Student: What surface does the binder cover on this target, a putative archaeal ribosomal RNA large subunit methyltransferase H?

Target: MYMGRIIVHLHGRPSDKKMAGLIEDYSSRLKSKVKIEIHNSKLSTEDYISKLPENTILLDEGGEMMSSFEFSKRFEEWVIQTEDTNLAIGPADGFSKGHNHRTISLSPMTFPHELAAVMLIEQLYRSYEISRGSSYHRA

Starting binder: SEEEEEEEDLDSEIRELRDAMVALHRKFKAAKAGGGLSPESRKKYKKEMKNFASQLVDALAEFLEADDRRRAR

The predicted pose of the binder on its target:
């Protein structure tokens, strides 16, 4: 059966070297399940959103709050469906209202956008380890 | 195994750092709503949050190194 990937969209390449390295390291461990798509940092927020697939889910503080466990259940659904799943981290200024995308939140606070990207890819890795039955995530 | 325990300890540290950052953020918002913050308090908040973020990034890097050691055996 064909299985879709999870595509993480970023507005520009992370400028912090440690954060960029973490995103790369986590991504490499997720292999073909997760892909990082980096968009031109000069895009306006509106143009960035317009380039995203219409089914893209935006990470936004005001979005649907998910626990780590709820996110891992959603991850299991995403990796077995045939369509790609698109998740987007906002630009530094965040997402404005006026879009028609679904939104989710993994934290009661807004992290700076580069740290938010690190936190998202770490959560994807944690979900992957849970789905594999890794003991450290189940205990 | 010792490697699994190391990763569990680091994972616990990562969760504690996230919780500390959330707690600090909530404290800052409550203080802001209660009549504003002095420039000194805003500087202290930013410095503490930056310190927690730095520790979180370091802990995440350490976790991946431990994971590499476990996979390599």
């Amino acid at each position: 059966m064909y299985m879709g990937r999870i595509i993480v969209h970023l507005h520009g390449r992370p400028s912090d070297k440690k954060m960029a390295g973490l995103i790369e390291d986590y991504s490499s461990r997720l292999k073909s399940k997760v892909k990082i798509e980096i968009h031109n940092s000069k895009l306006s927020t509106e143009d960035y959103i317009s380039k995203l697939p219409e089914n893209t889910i935006l990470l936004d503080e005001g979005g649907e709050m998910m626990s780590s466990f709820e996110f891992s259940k959603r991850f299991e659904e995403w990796v077995i469906q045939t369509e790609d799943t698109n998740l987007a981290i906002g630009p530094a200024d965040g997402f404005s209202k006026g879009h028609n995308h679904r939104t989710i939140s993994l934290s009661p606070m807004t992290f700076p956008h580069e740290l938010a990207a690190v936190m998202l890819i770490e959560q994807l890795y944690r979900s992957y380890e849970i789905s594999r039955g890794s003991s450290y995530h189940r205990a | 195994s010792e490697e699994e325990e190391e990763e569990e300890d680091l994972d616990s540290e990562i969760r504690e750092l996230r919780d500390a950052m959330v707690a600090l953020h909530r404290k800052f918002k409550a203080a802001k709503a209660g009549g504003g913050l002095s420039p000194e308090s805003r500087k202290k908040y930013k410095k503490e949050m930056k310190n927690f973020a730095s520790q979180l990034v370091d802990a995440l890097a350490e976790f991946l190194e431990a994971d590499d050691r476990r996979r390599a055996r």

Tutor: Its two helices lie across a mostly helical patch, where the target's Leu22, Tyr26 and Met119 sit among charged residues such as Arg29 and Glu122, beside a loop bearing Pro108 and Met109. All structures and binding effects here are computed, and none is an experimental observation.

Student: The first round swaps the binder's histidine 25 to tyrosine, phenylalanine 63 to tyrosine and aspartate 67 to glutamate. What happens?

Tutor: A predicted gain, making this the incumbent, the design that further swaps build on. On the first helix, Tyr25 keeps target Met109 and adds a hydrogen bond to target Glu61. On the second, Tyr63 still touches target Tyr136, while the longer Glu67 keeps its bonds to target Arg29 and Tyr125 and now rests against that ring. No single swap can take the credit.

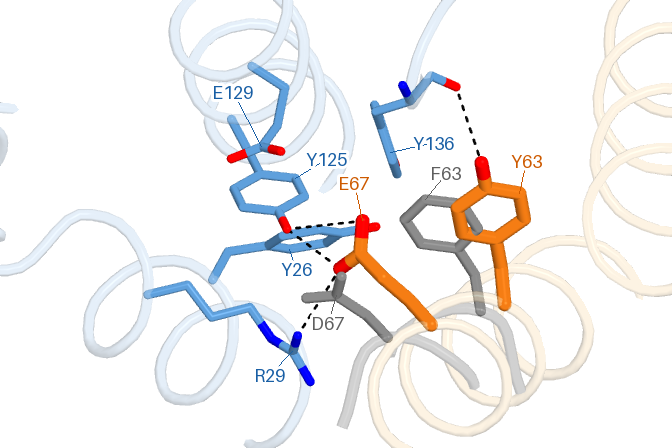
Aspartate 67 to glutamate and phenylalanine 63 to tyrosine near target Arg29, Tyr125 and Tyr136, with old side chains gray, new ones orange and target residues blue. Dashes in these pictures mark polar contacts in a single prediction; some don't hold up in repeat predictions, and the text doesn't count them.

Student: Next, leucine 56 to phenylalanine, leucine 60 to asparagine and tyrosine 63 to asparagine?

Tutor: They are predicted to weaken binding. Phe56 adds target Leu115, and the asparagines hydrogen-bond to target Tyr26 and Tyr136. Those bonds may not repay the nonpolar surface given up at 60 and 63.

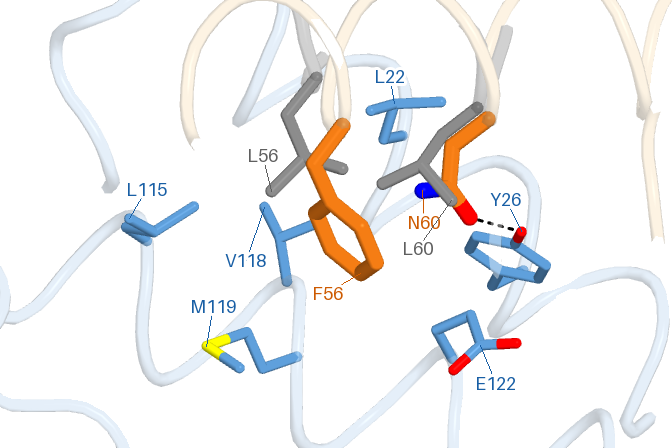
Leucine 60 to asparagine and leucine 56 to phenylalanine near target Leu22, Tyr26 and Met119.

Student: And leucine 64 to glycine with aspartate 68 to serine?

Tutor: A large predicted loss, with no reliable placement of the binder. In the incumbent, Leu64 nestles against target Asp25, Tyr26 and Arg29, and Asp68 pairs with that arginine. Glycine cannot fill the space and tends to loosen helices, while serine lacks the charge.

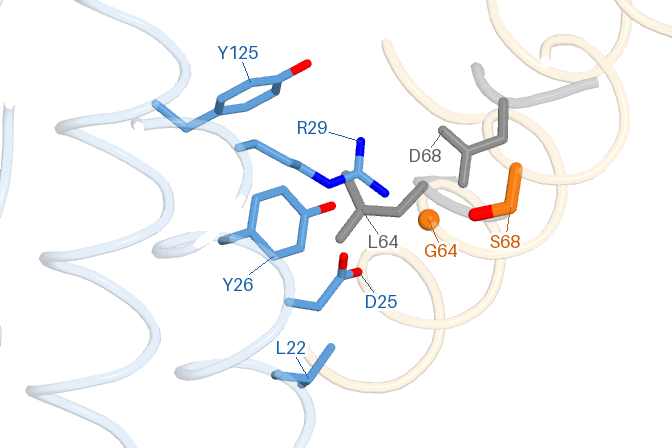
Leucine 64 to glycine and aspartate 68 to serine near target Asp25, Tyr26 and Arg29.

Student: What about aspartate 58 to tyrosine, tyrosine 63 to phenylalanine and leucine 64 to isoleucine?

Tutor: These are predicted to be very harmful. Tyr58 forfeits the salt bridge to target Lys18. Although Ile64 keeps leucine's neighbors and Phe63 reaches more aromatic rings, the binder shifts and its Val22 leaves the target loop.

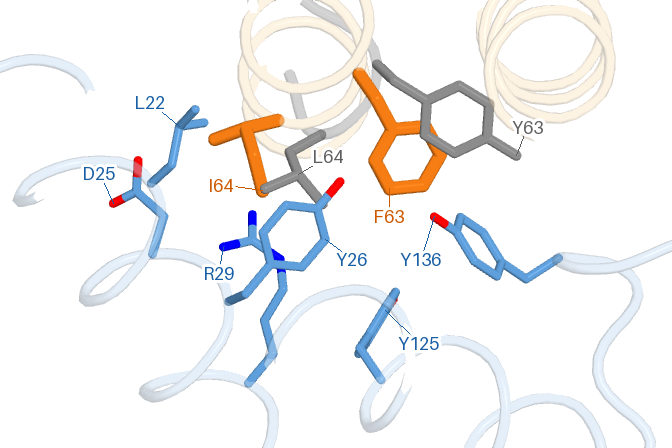
Leucine 64 to isoleucine and tyrosine 63 to phenylalanine near target Tyr26, Tyr125 and Tyr136.

Student: Leucine 60 to methionine and arginine 71 to lysine?

Tutor: The pair is predicted to be harmless but no real help, so the incumbent stays. Met60 reaches beyond target Leu22 to Tyr26, Val118 and Glu122, while Lys71 loses the salt bridge to target Glu129. The effects may cancel.

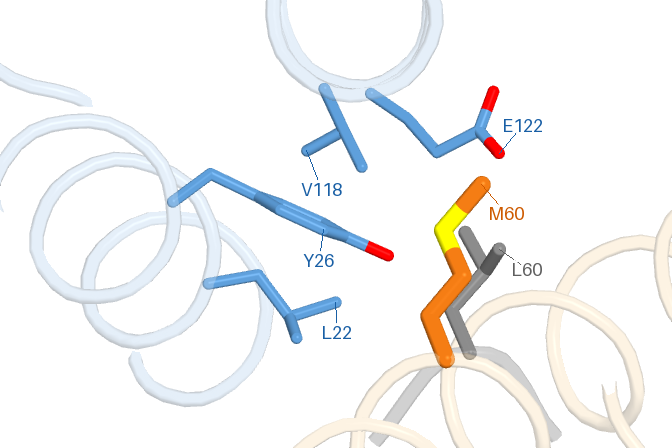
Leucine 60 to methionine near target Leu22, Tyr26, Val118 and Glu122.

Student: How do arginine 26 to phenylalanine and leucine 60 to lysine fare?

Tutor: They are predicted to strengthen binding, and both enter the incumbent. Phe26 settles against target Pro108, which arginine only grazed. Lys60 lays its hydrocarbon stem along target Leu22 and Val118 and forms a salt bridge with Glu122. Either swap, or both, could be responsible.

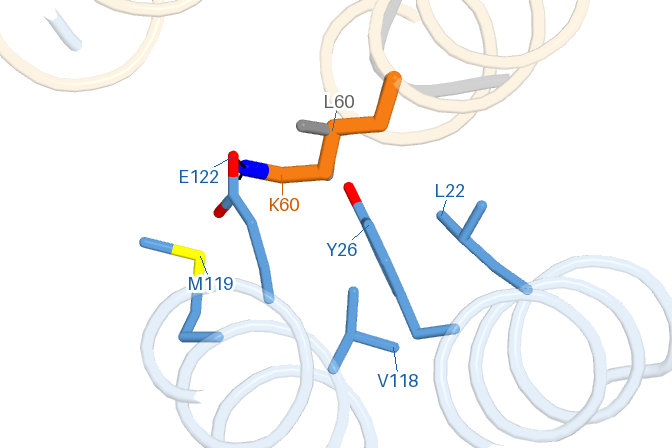
Leucine 60 to lysine near target Leu22, Val118 and Glu122.

Student: Then serine 38 to threonine, proline 39 to glycine and arginine 70 to leucine?

Tutor: The predicted loss is large, and the binding mode becomes uncertain. None of these positions had a lasting hold on the target, so contacts don't explain it. Glycine may loosen the start of the second helix.

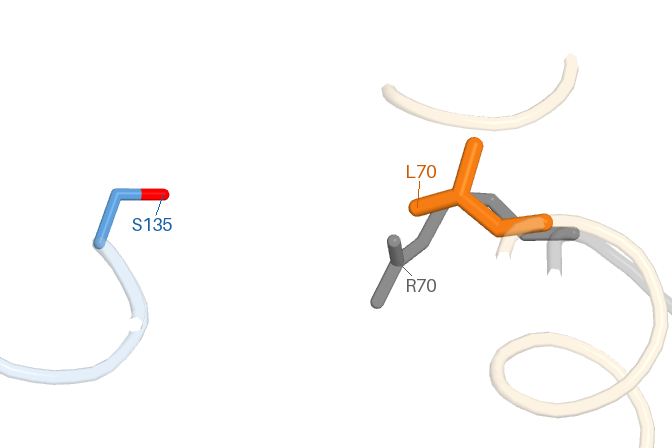
Arginine 70 to leucine near target Ser135.

Student: Lysine 44 to glutamate with aspartate 68 to asparagine?

Tutor: That is predicted to be harmful. Position 44 stays clear of the target, but Asn68 offers target Arg29 only a hydrogen bond in place of a salt bridge, suggesting the charge matters.

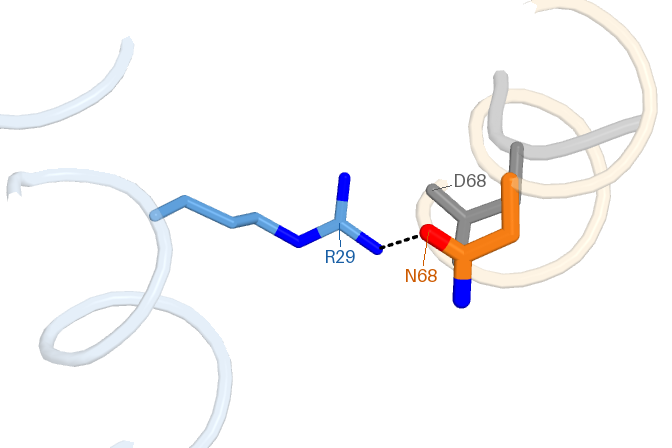
Aspartate 68 to asparagine near target Arg29.

Student: What follows from arginine 15 to glutamine, aspartate 58 to threonine and leucine 64 to arginine?

Tutor: Binding is predicted to weaken sharply, with no dependable docking. Arg15 had no stable partner, but threonine removes the charge facing target Lys18, and Arg64 would put a positive charge beside target Arg29.

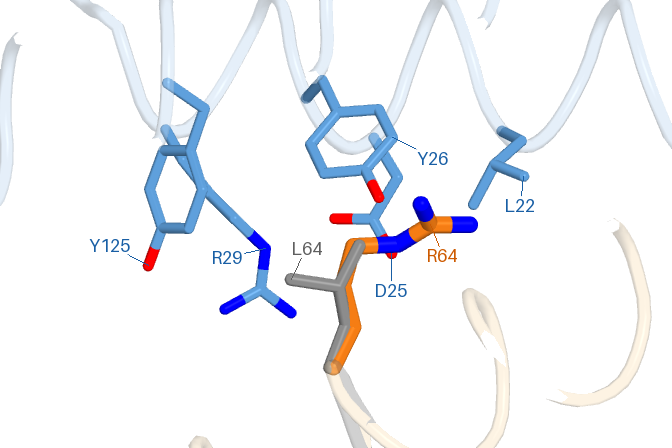
Leucine 64 to arginine, overlaid on the incumbent's pose, near target Tyr26 and Arg29.

Student: And glutamate 7 to lysine, leucine 64 to isoleucine and glutamate 67 to alanine?

Tutor: A large predicted loss, leaving the binder's position in doubt. Glu7 made no lasting contact. Alanine cannot reproduce Glu67's bonds to target Arg29 and Tyr125, and isoleucine, branching close to the backbone, may fit less well than leucine.

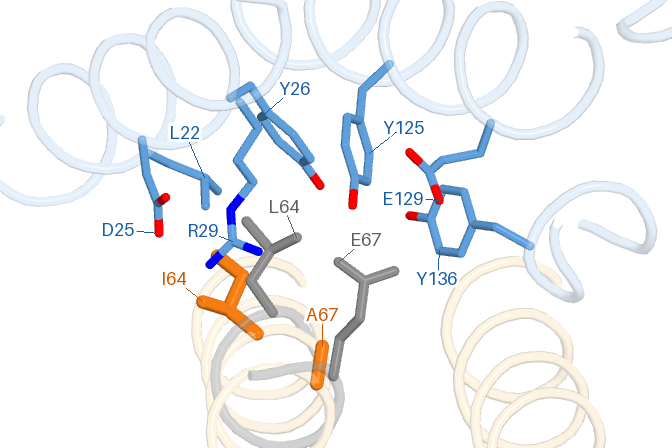
Leucine 64 to isoleucine and glutamate 67 to alanine, overlaid on the incumbent's pose, near target Arg29 and Tyr125.

Student: Tyrosine 25 to tryptophan, lysine 60 to serine and leucine 64 to tryptophan?

Tutor: The set is predicted to be very harmful, and no trustworthy complex emerges. It removes the hydroxyl of Tyr25, which in this incumbent hydrogen-bonds to target Thr110, and the salt bridge to target Glu122. Tryptophan may also overfill Leu64's niche.

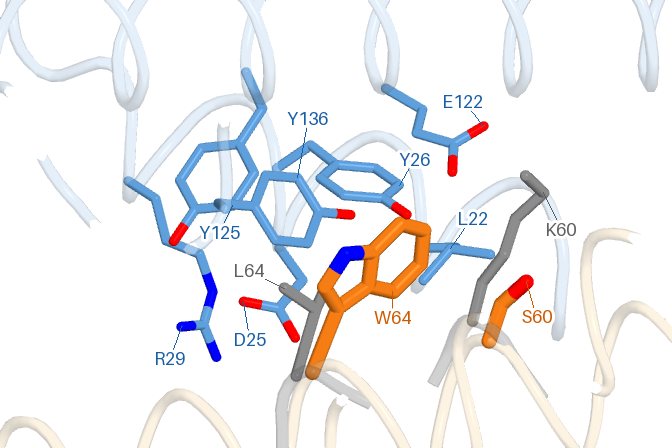
Leucine 64 to tryptophan and lysine 60 to serine, overlaid on the incumbent's pose, near target Tyr26, Arg29 and Glu122.

Student: How about arginine 18 to phenylalanine, phenylalanine 26 to tryptophan and arginine 70 to glutamate?

Tutor: They are predicted to weaken binding greatly, with no clear placement. Arg18 lay against target Met119 and Phe26 against target Pro108. The new rings may fit poorly, though the cause is unresolved.

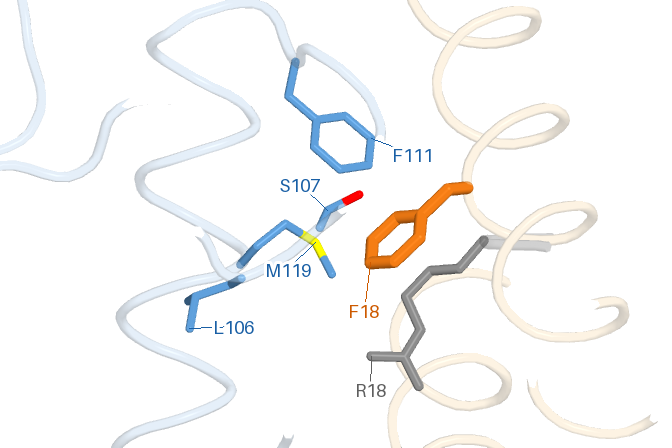
Arginine 18 to phenylalanine near target Phe111 and Met119.

Student: Phenylalanine 26 to leucine, tyrosine 63 to histidine and leucine 64 to serine?

Tutor: The predicted loss is severe, and the docking unreliable. Side chains shrink opposite target Pro108, Tyr136 and Tyr26, probably sacrificing nonpolar contact on both binder helices.

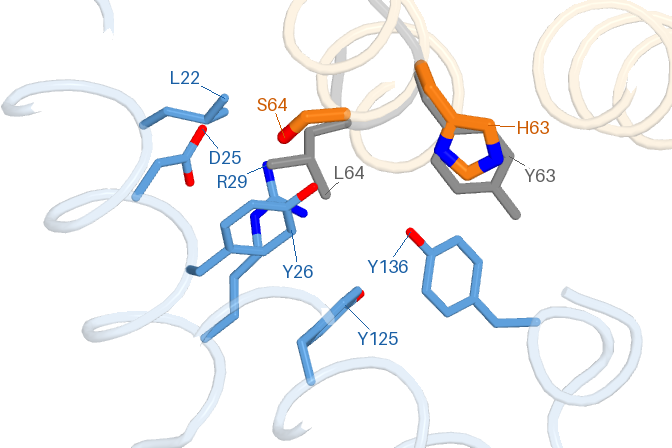
Leucine 64 to serine and tyrosine 63 to histidine, overlaid on the incumbent's pose, near target Tyr26, Arg29 and Tyr136.

Student: What about isoleucine 14 to lysine with arginine 71 to lysine?

Tutor: A large predicted loss, without a credible binding mode. Ile14 only brushed target Glu122 and Arg126, while Arg71 paired with target Glu129. Lys71 was tolerated alongside Met60, which casts some suspicion on Lys14, though the background differs.

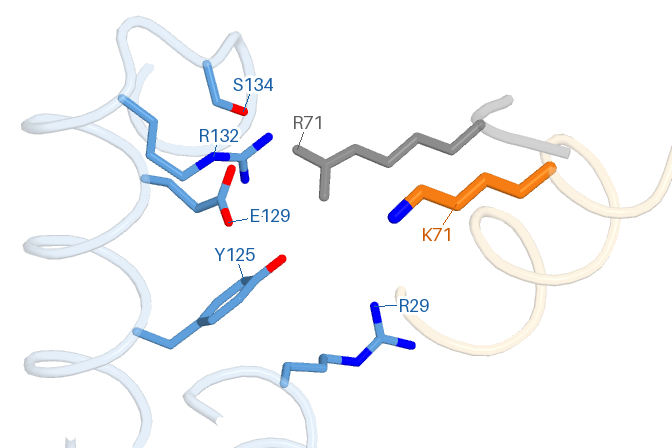
Arginine 71 to lysine near target Glu129 and Arg132.

Student: Glutamate 7 to isoleucine and valine 22 to glutamate?

Tutor: These are predicted to be harmful. Position 7 remains out of contact. Glu22 keeps target Met109 but loses Pro108, and a charge probably suits that nonpolar spot poorly. Farther away, the binder's Glu67 loses its salt bridge.

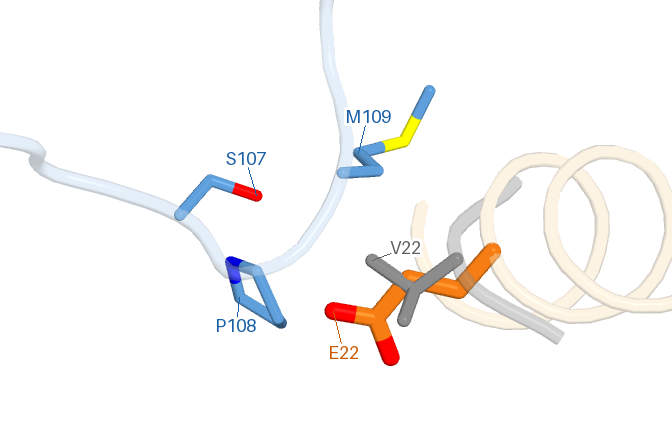
Valine 22 to glutamate near target Pro108 and Met109.

Student: And aspartate 11 to tryptophan, phenylalanine 26 to leucine and aspartate 68 to glutamate?

Tutor: Binding is predicted to weaken markedly. Trp11 leans on target Glu122 and Arg126 but gives up the salt bridge to the latter, and Leu26 loses target Pro108. Glu68 still pairs with target Arg29, so the other swaps seem likelier causes.

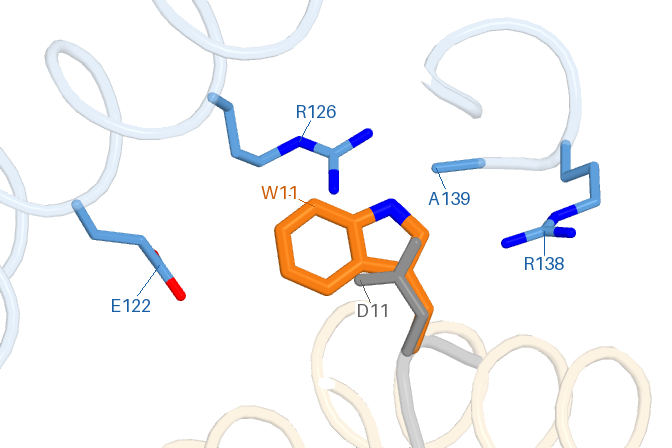
Aspartate 11 to tryptophan near target Glu122 and Arg126.

Student: Phenylalanine 26 to glutamate with aspartate 68 to glutamine?

Tutor: That brings a large predicted loss. Glu26 scarcely reaches target Pro108, and neutral Gln68 only skims target Arg29, so a ring contact and a salt bridge go together.

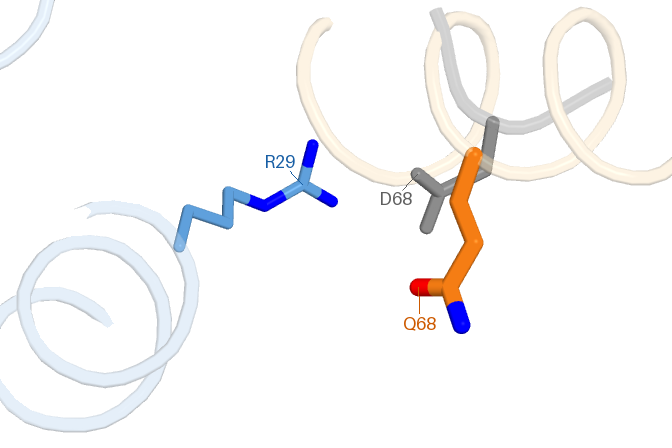
Aspartate 68 to glutamine near target Arg29.

Student: Which design comes out best overall?

Tutor: The incumbent from round six, carrying Tyr25, Phe26, Lys60, Tyr63 and Glu67. It is predicted to bind far better than the start, with a confidently modelled interface.

Final binder: SEEEEEEEDLDSEIRELRDAMVALYFKFKAAKAGGGLSPESRKKYKKEMKNFASQLVDAKAEYLEAEDRRRAR

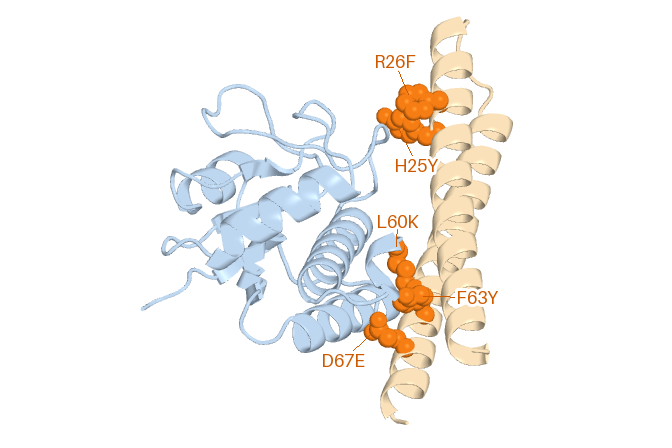
The final complex, with the target pale blue, the binder pale orange and side chains that differ from the start as orange spheres.

Student: So what does this target want from a binder?

Tutor: On the second helix, the predictions favor leucine at 64 against target Tyr26 and Arg29, with acidic residues at 67 and 68 meeting that arginine. They favor a long side chain at 60, such as lysine reaching target Glu122, tyrosine at 63, and aspartate at 58 for target Lys18. On the first helix, they favor Val22, Tyr25 and Phe26 against the target loop, and Asp11 opposite target Arg126.

They argue against replacing Leu64, neutralizing those acids, shortening 60, or putting acids beside target Pro108. Since the swaps came in groups, each preference remains an inference.